Replacements in a minibinder against a Bacillota transcriptional regulatory protein

The target is Transcriptional regulatory protein, C terminal, from Bacillota.

Target sequence: MKSNLGIKIDYDSHSVYIDGISIDLTPKEFELLYYFVENEGKILSREQILNRVWGYEYLGSPRTVDTHIYRLRIKLGNKADYINAVWGLGYKFEIKK

Starting binder sequence: QVSEAEIDRVIDEYFKRYLGIGGEEARRQYAKHPGLFEAIAKAYLRVAELADQLDDDDDDDDEELYEALEAAWDELERAVEEFLAAQ

Computed backbone of the complex, before any changes:
Amino acid sequence: MKSNLGIKIDYDSHSVYIDGISIDLTPKEFELLYYFVENEGKILSREQILNRVWGYEYLGSPRTVDTHIYRLRIKLGNKADYINAVWGLGYKFEIKK
Amino acid sequence: QVSEAEIDRVIDEYFKRYLGIGGEEARRQYAKHPGLFEAIAKAYLRVAELADQLDDDDDDDDEELYEALEAAWDELERAVEEFLAAQ
């Protein structure tokens, strides 16, 4: 049995599985997770995340990024520690074993 | 004013995941700087309370709630900066 069974993303169906169990993400949460996984190991600034997920023309507060990452982490459960703040720089996704 | 259960929650949800400070070290920091630690804890719990009021959708229609969230995140950042400066 693989002890590090991670997050599985089905891009065609927009489905996400944590340890084989389906979780329900909102469209923004799914796009956030997808962007993080696409850029594993890279620090993504709030501005980069905001532009990629909310779009270049978004006029609201950048704190929506922090709020949605908070919500995403709750839904990831024991995989929440894959998304970590890098204080002063942004957020990074890394699979932990 | 902050319960032990609330402290445990903040250590698990915030210190480990946002600051990389594990439970044992977070408890040592609490003992050394209880006021600074509690300021972070109260600010984080406020963020959590407000975020829990959001519907499970992506709509940003509740401007008052999102303005309160912005202020709560800003306060949390300030509390963390003060805590880090004391390290």
């Amino acid at each position: 049995m693989k002890s590090n069974l991670g997050i599985k993303i089905d891009y065609d169906s927009h489905s996400v599985y944590i340890d084989g169990i389906s979780i329900d993400l909102t469209p923004k949460e799914f796009e956030l997770l997808y962007y993080f996984v696409e850029n594993e190991g890279k620090i993504l600034s709030r501005e980069q995340i905001l532009n990629r997920v909310w779009g270049y023309e978004y006029l609201g507060s950048p704190r929506t990024v922090d709020t949605h990452i908070y919500r995403l982490r709750i839904k990831l459960g024991n995989k929440a520690d894959y998304i970590n703040a890098v204080w002063g720089l942004g957020y990074k996704f890394e699979i932990k074993k | 004013q902050v319960s032990e259960a609330e402290i445990d929650r903040v250590i698990d949800e915030y210190f480990k995941r946002y600051l990389g400070i594990g439970g044992e070290e977070a408890r040592r920091q609490y003992a050394k700087h209880p006021g600074l630690f509690e300021a972070i804890a109260k600010a984080y719990l406020r963020v959590a309370e407000l975020a829990d009021q959001l519907d499970d959708d992506d709509d940003d229609d509740d401007e008052e709630l999102y303005e309160a969230l912005e202020a709560a995140w800003d306060e949390l950042e300030r509390a963390v900066e003060e805590f880090l400066a004391a390290q």

Everything said here about binding, structures and outcomes alike, comes from computational prediction rather than measurement.

The first mutant is L69K+L84M, with the starting design as the parent. Both positions are in binder helix 4, where L69 grazes target T67 and L84 rests against target W87. Following these replacements, the binder is predicted to hold the target far less tightly, and the parent stays. The mutant cannot be placed reliably on the target, so there are no new contacts to read. A charge in place of leucine may disturb the packing around position 69, though L84M could also contribute.

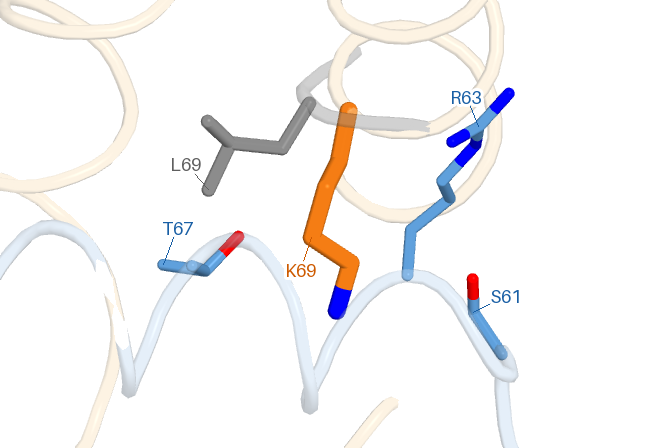
Binder L69K near target S61, R63 and T67, with the old side chain in gray, the new one in orange and target residues in blue. In every panel, a dashed line is a polar contact in that particular model; the discussion ignores those that don't recur across predictions.

In R17Y+E70A, the old R17 of helix 1 lies against target R73 and A80 and pairs backbones with target A85, while E70 of helix 4 hydrogen bonds to target S61 and touches target R63. The pair is expected to improve binding, and this mutant becomes the parent. Y17 keeps the backbone pairing and lies against target R73 and D81. A70 retains only the R63 contact, and binder Y66 now meets target T67 and H68. Removing an arginine beside target R73, or trimming position 70 for an easier fit, could explain the gain.

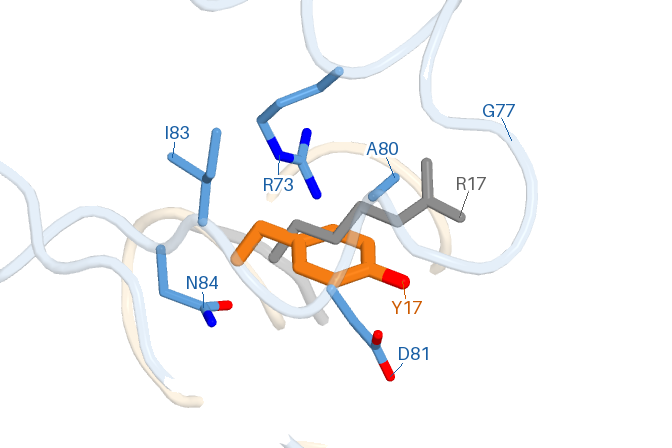
Binder R17Y among target R73, A80, D81 and N84.

K16N+W73H changes a helix 1 lysine that skims target N84 and a helix 4 tryptophan that spans target R63, D66, T67 and Y70, with a hydrogen bond to T67. Next to the parent, this mutant is predicted to bind far worse, and it is dropped. H73 still hydrogen bonds to target T67 but no longer reaches target Y70, and binder Y66 loses its packing. Since a polar link survives, the likely cost is the lost breadth of the tryptophan ring.

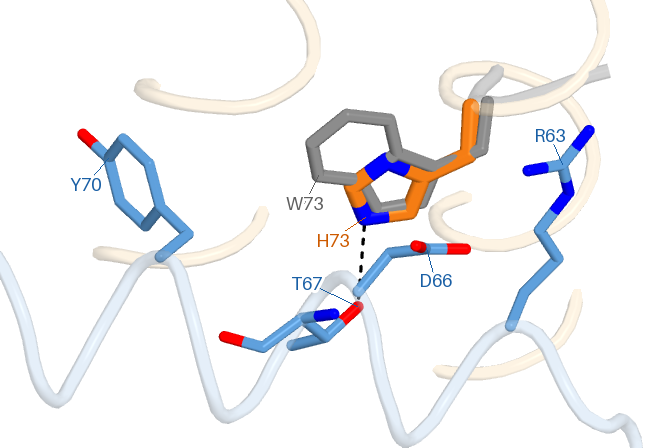
Binder W73H facing target R63, D66, T67 and Y70.

D56S+E77Y replaces a loop aspartate in faint contact with target T26 and a helix 4 glutamate that forms a salt bridge with target R63 and leans on target W87. With these changes, the binder is modelled to bind less tightly, so the parent stays. Y77 touches both of the glutamate's partners, and S56 only brushes target R71. Tyrosine cannot balance the arginine's charge, so the missing salt bridge is a plausible cause.

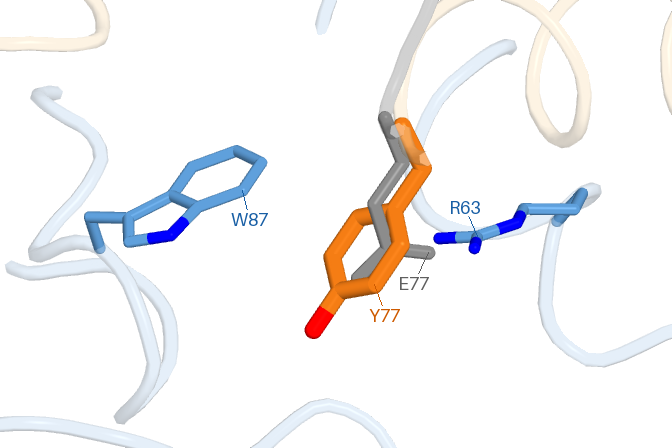
Binder E77Y beside target R63 and W87.

For Y18W+D52M, the parent has Y18 of helix 1 against target A85 and Y91, and D52 of helix 3 just reaching target Y70. The replacements are expected to weaken binding and are not kept. W18 trades target A85 for target Y70, and M52 finds no lasting partner. Binder A51 loses its backbone hydrogen bond to target R71, and binder Y66 leaves target T67 and H68. The larger ring may be nudging the binder out of position.

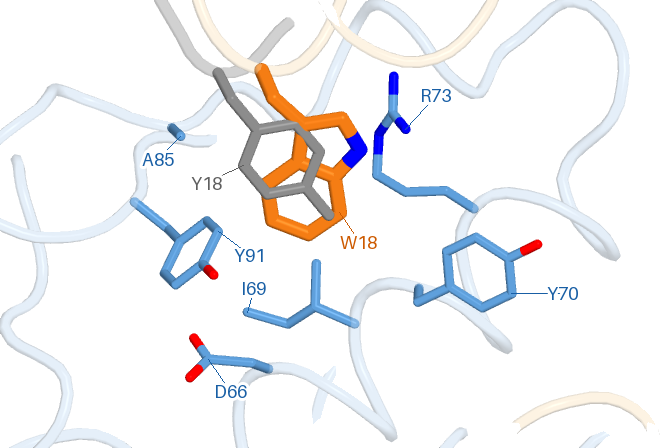
Binder Y18W among target Y70, R73, A85 and Y91.

K16T+D74N alters the helix 1 lysine that skims target N84 and a helix 4 aspartate that forms a salt bridge with target R63. Compared with the parent, the mutant is predicted to bind about equally well, and the parent is retained. T16 makes no steady contact, N74 hydrogen bonds to target R63, and binder D58 picks up target T26. A neutral polar group seems sufficient at 74, perhaps because binder E77 still supplies a negative charge nearby.

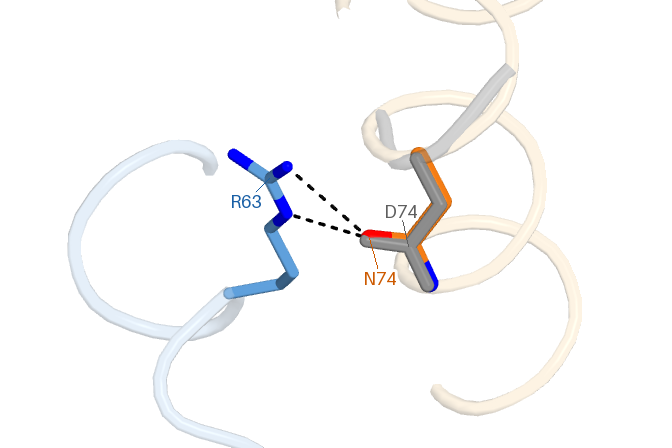
Binder D74N next to target R63.

Y17R+D55P returns arginine to helix 1, where Y17 touches target R73 and D81 and pairs backbones with target A85, and puts proline at a loop position with no steady partner. After these replacements, the binder is predicted to bind about as tightly as the parent, which stays. R17 contacts target R73 and A80, binder Y18 regains a hydrogen bond to target R73, and P55 grazes target R71. This hints that the earlier gain owes something to E70A, although the proline could be masking a loss at 17.

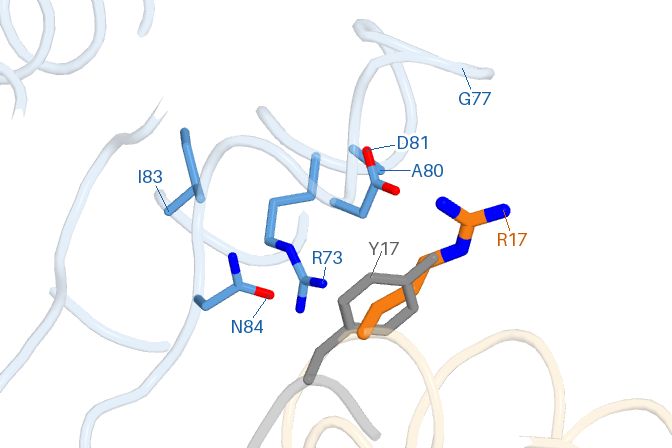
Binder Y17R among target R73, A80, D81 and N84.

E13P+D56Q involves two light contacts, E13 of helix 1 with target R73 and loop D56 with target T26. It is expected to weaken binding and is set aside. P13 has no steady partner, and Q56 only skims target T26, E29, R71 and K75. Binder L19 comes off target W87, and binder L54 off target R71. Proline lacks the backbone hydrogen that a helix needs, so distortion of helix 1 is a likely explanation.

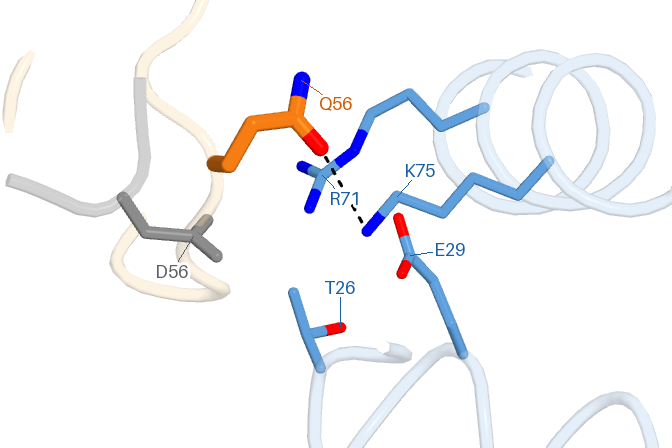
Binder D56Q near target T26, E29, R71 and K75.

L54Q+W73R replaces a loop leucine resting on target R71 and the helix 4 tryptophan that covers target R63, D66, T67 and Y70. Relative to the parent, the mutant is computed to bind far worse, and it is discarded. No dependable bound arrangement emerges. Arginine at binder position 73 removes the broad ring and would bring a positive charge close to target R63. Together with the histidine mutant, this suggests that the tryptophan is an anchor, though neither mutant changes it alone.

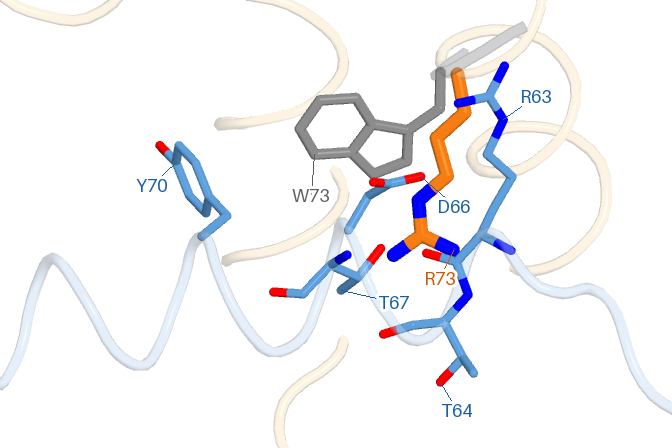
Binder W73R, laid onto the parent's pose, with target R63, D66, T67 and Y70.

Y14F+Y18D changes two tyrosines in helix 1, Y14 at the edge of target W87 and Y18 against target A85 and Y91. Following these replacements, the binder is predicted to bind more tightly, and it becomes the parent. F14 settles against target W87. D18 forms a salt bridge with target R73 and a hydrogen bond to the backbone of target A85. Binder R9 also gains a hydrogen bond to target Y70, while binder Y66 loses its packing. Position 18 may suit a small acid better than a ring, and shedding a hydroxyl may help position 14 pack, but the effects are not separated.

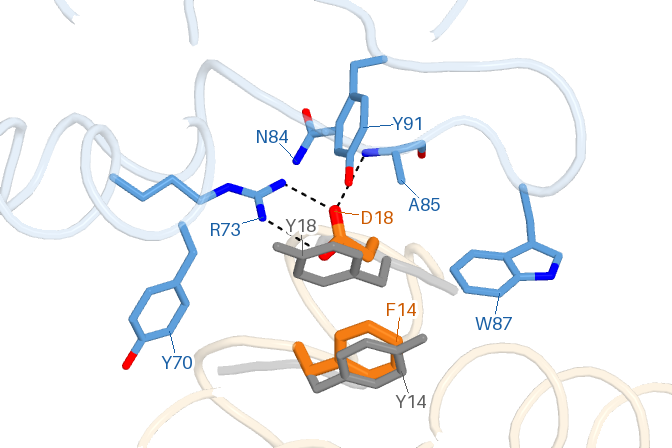
Binder Y18D and Y14F with target R73, A85, W87 and Y91.

L54Y+D56N lies in the binder loop. In this parent, L54 brushes target T67 and R71, and D56 forms salt bridges with target R71 and K75 while sitting near the like charge of target E29. The pair is expected to leave binding about as it is and is not adopted. Y54 makes fuller contact with target T67 and R71, and both new residues form backbone hydrogen bonds to that arginine. These contacts and the relief of repulsion may offset the lost salt bridges.

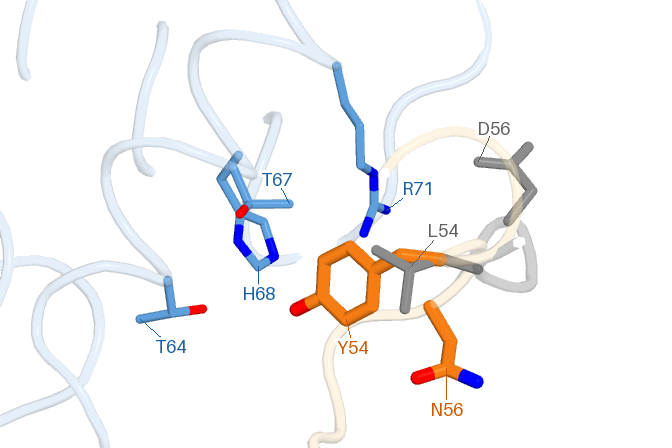
Binder D56N and L54Y near target T67, H68 and R71, with the old binder laid onto the new pose.

E77K+V80I changes two helix 4 residues that touch target W87, of which E77 also forms a salt bridge with target R63. Next to the parent, the mutant is predicted to bind far worse, so the parent stays. K77 and I80 still meet target W87, but the salt bridge is gone, and binder F14 and L19 lose their hold on that ring. Charge reversal beside an arginine probably hurts, and the bulkier isoleucine may add crowding.

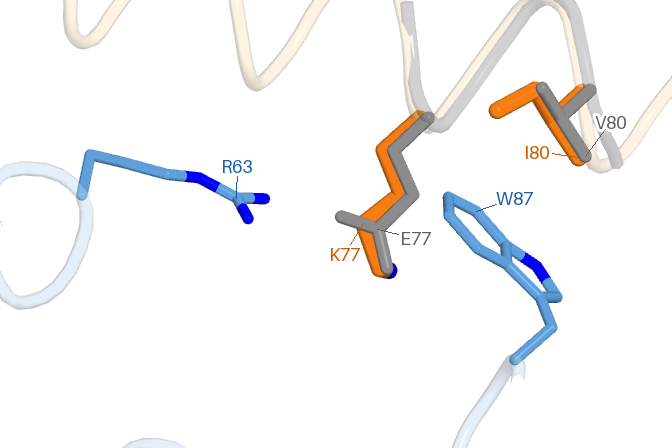
Binder E77K and V80I beside target R63 and W87.

D55L+D57E replaces two loop aspartates, D55 grazing target R71 and D57 making a backbone hydrogen bond to it. With both changes, the binder is modelled to bind about as tightly as the parent, which is retained. L55 and E57 reproduce the old contacts. A glancing touch and a backbone bond presumably depend little on which side chains are present.

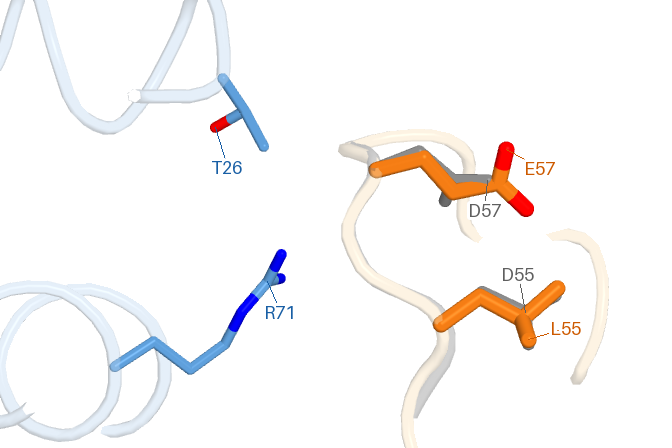
Binder D57E and D55L near target T26 and R71.

In A51V+V80A, the old A51 of helix 3 sits against target Y70, and V80 of helix 4 against target W87. The pair is expected to improve binding, and the mutant becomes the parent. V51 reaches target R71 as well as Y70. A80 stays on target W87, where binder E81 now packs instead of binder E77. Valine may fill spare room at 51 while alanine lets helix 4 settle around the target's tryptophan, but either replacement could carry the gain.

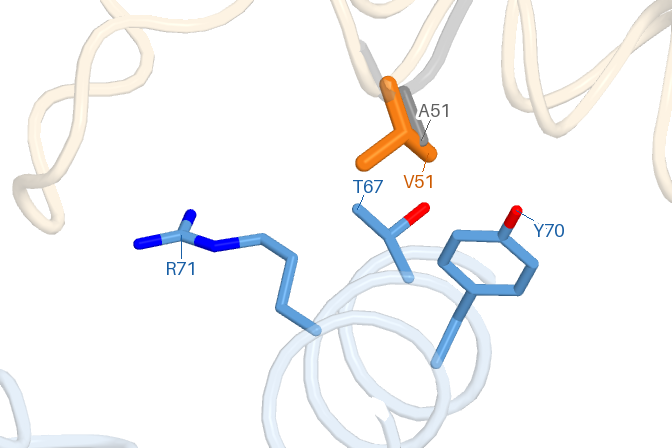
Binder A51V facing target T67, Y70 and R71.

Y17F+L54M alters the helix 1 tyrosine, which lies on target R73, A80 and D81 with backbone hydrogen bonds to target N84 and A85, and the loop leucine that brushes target T67 and R71. Against the parent, the mutant is predicted to bind about equally well and is not carried forward. F17 keeps all of the tyrosine's contacts, so the hydroxyl appears dispensable. M54 sits more fully on the leucine's partners, with no evident benefit.

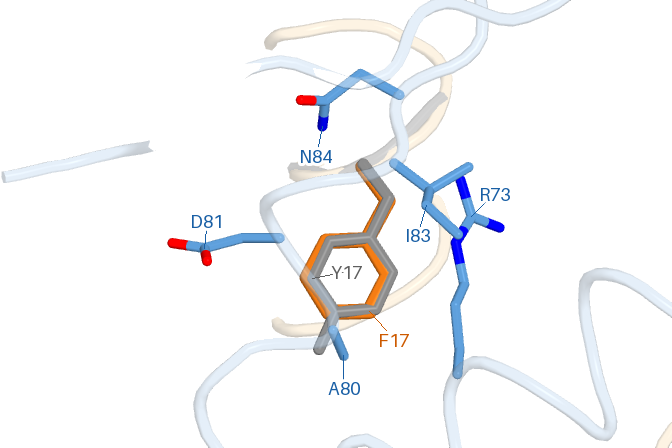
Binder Y17F among target R73, A80, D81 and N84.

L69Y+A70E enlarges two neighbors in helix 4, L69 just reaching target T67 and A70 resting on target R63. Following these replacements, the binder is predicted to bind far less tightly, and the parent stays. Y69 meets target R63 and T67 and hydrogen bonds to the backbone of target T64, while E70 regains target S61. In the binder loop, however, D56, D57 and D58 lose polar links to target K75, R71 and T26, respectively. The added bulk may shift the binder, buying local contacts at the loop's expense.

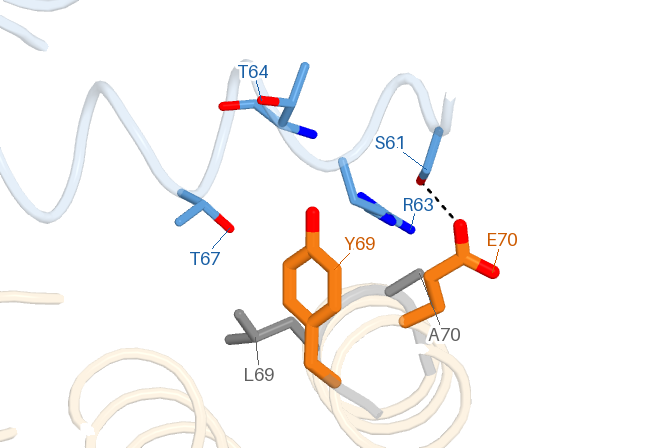
Binder L69Y and A70E with target S61, R63, T64 and T67.

Y17W+L54M puts a larger ring where Y17 meets target R73, A80 and D81, and again replaces the leucine at the edge of target T67 and R71. It is expected to leave binding essentially unchanged, and the parent is kept. W17 preserves the packing and backbone hydrogen bonds, and M54 again lies against target T67 and R71. Position 17 seems to have room for any of the aromatic rings tried.

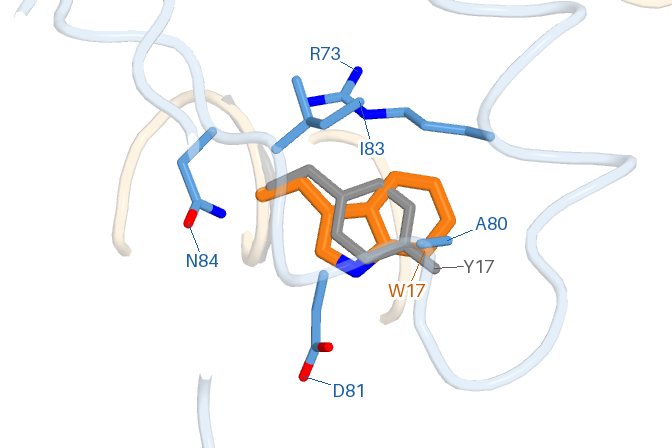
Binder Y17W among target R73, A80, D81 and N84.

Y66H+A70N changes helix 4, where Y66 now only skims target R71 and A70 touches target R63. Next to the parent, the mutant is computed to bind about equally well and is not adopted. H66 has no steady partner, N70 keeps the contact with target R63, and binder L69 closes on target T67. The tyrosine apparently contributes little in this parent, and position 70 seems to accept a modest neutral side chain.

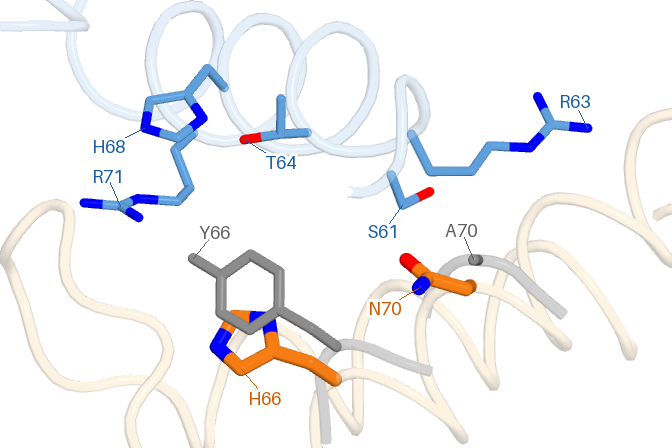
Binder A70N and Y66H near target S61, R63, H68 and R71.

The best design overall is the parent carrying Y14F+R17Y+Y18D+A51V+E70A+V80A. It is predicted to bind far better than the starting design, and its interface is modelled with confidence.

Final binder sequence: QVSEAEIDRVIDEFFKYDLGIGGEEARRQYAKHPGLFEAIAKAYLRVAELVDQLDDDDDDDDEELYEALAAAWDELERAAEEFLAAQ

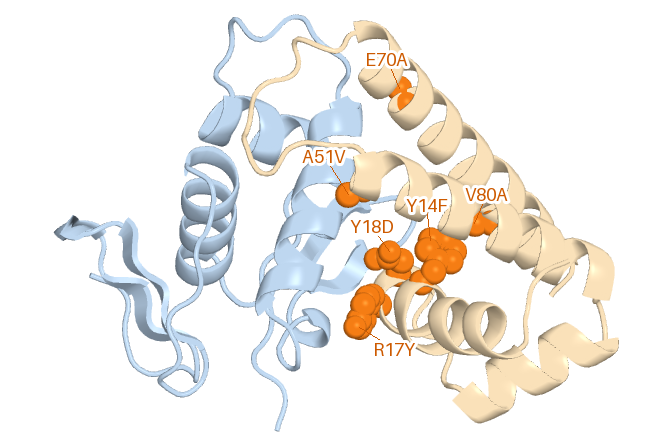
The whole final complex, with the target in pale blue, the binder in pale orange and side chains that differ from the start as orange spheres.

Because the replacements come in pairs, preferences at single positions remain inferences. The predictions favor a broad aromatic side chain at binder position 73, where tryptophan covers target R63, D66, T67 and Y70. Binder V51 and Y44 add packing on target Y70, and binder R9 hydrogen bonds to it. Around target W87, they favor a mostly nonpolar rim of binder F14, L19, a small A80 and L84, with a hydrogen bond from binder E81.

They also favor acids facing the target's arginines, notably binder D18 at target R73 and binder E77 at target R63. Binder D74 and D56 make salt bridges too, but each tolerates asparagine in the pair tried. Binder position 17 holds its backbone pairing with target A85 as tyrosine, phenylalanine or tryptophan, position 70 suits a small neutral residue, and loop positions 54, 55 and 57 allow some variety.

On the binder, the predictions argue against replacing W73, removing or reversing the charge at 77, enlarging the ring at 18, putting proline into helix 1, and placing lysine or tyrosine at 69, the latter tried alongside glutamate at 70. They favor side chains that fit their own site while leaving the rest of the interface seated.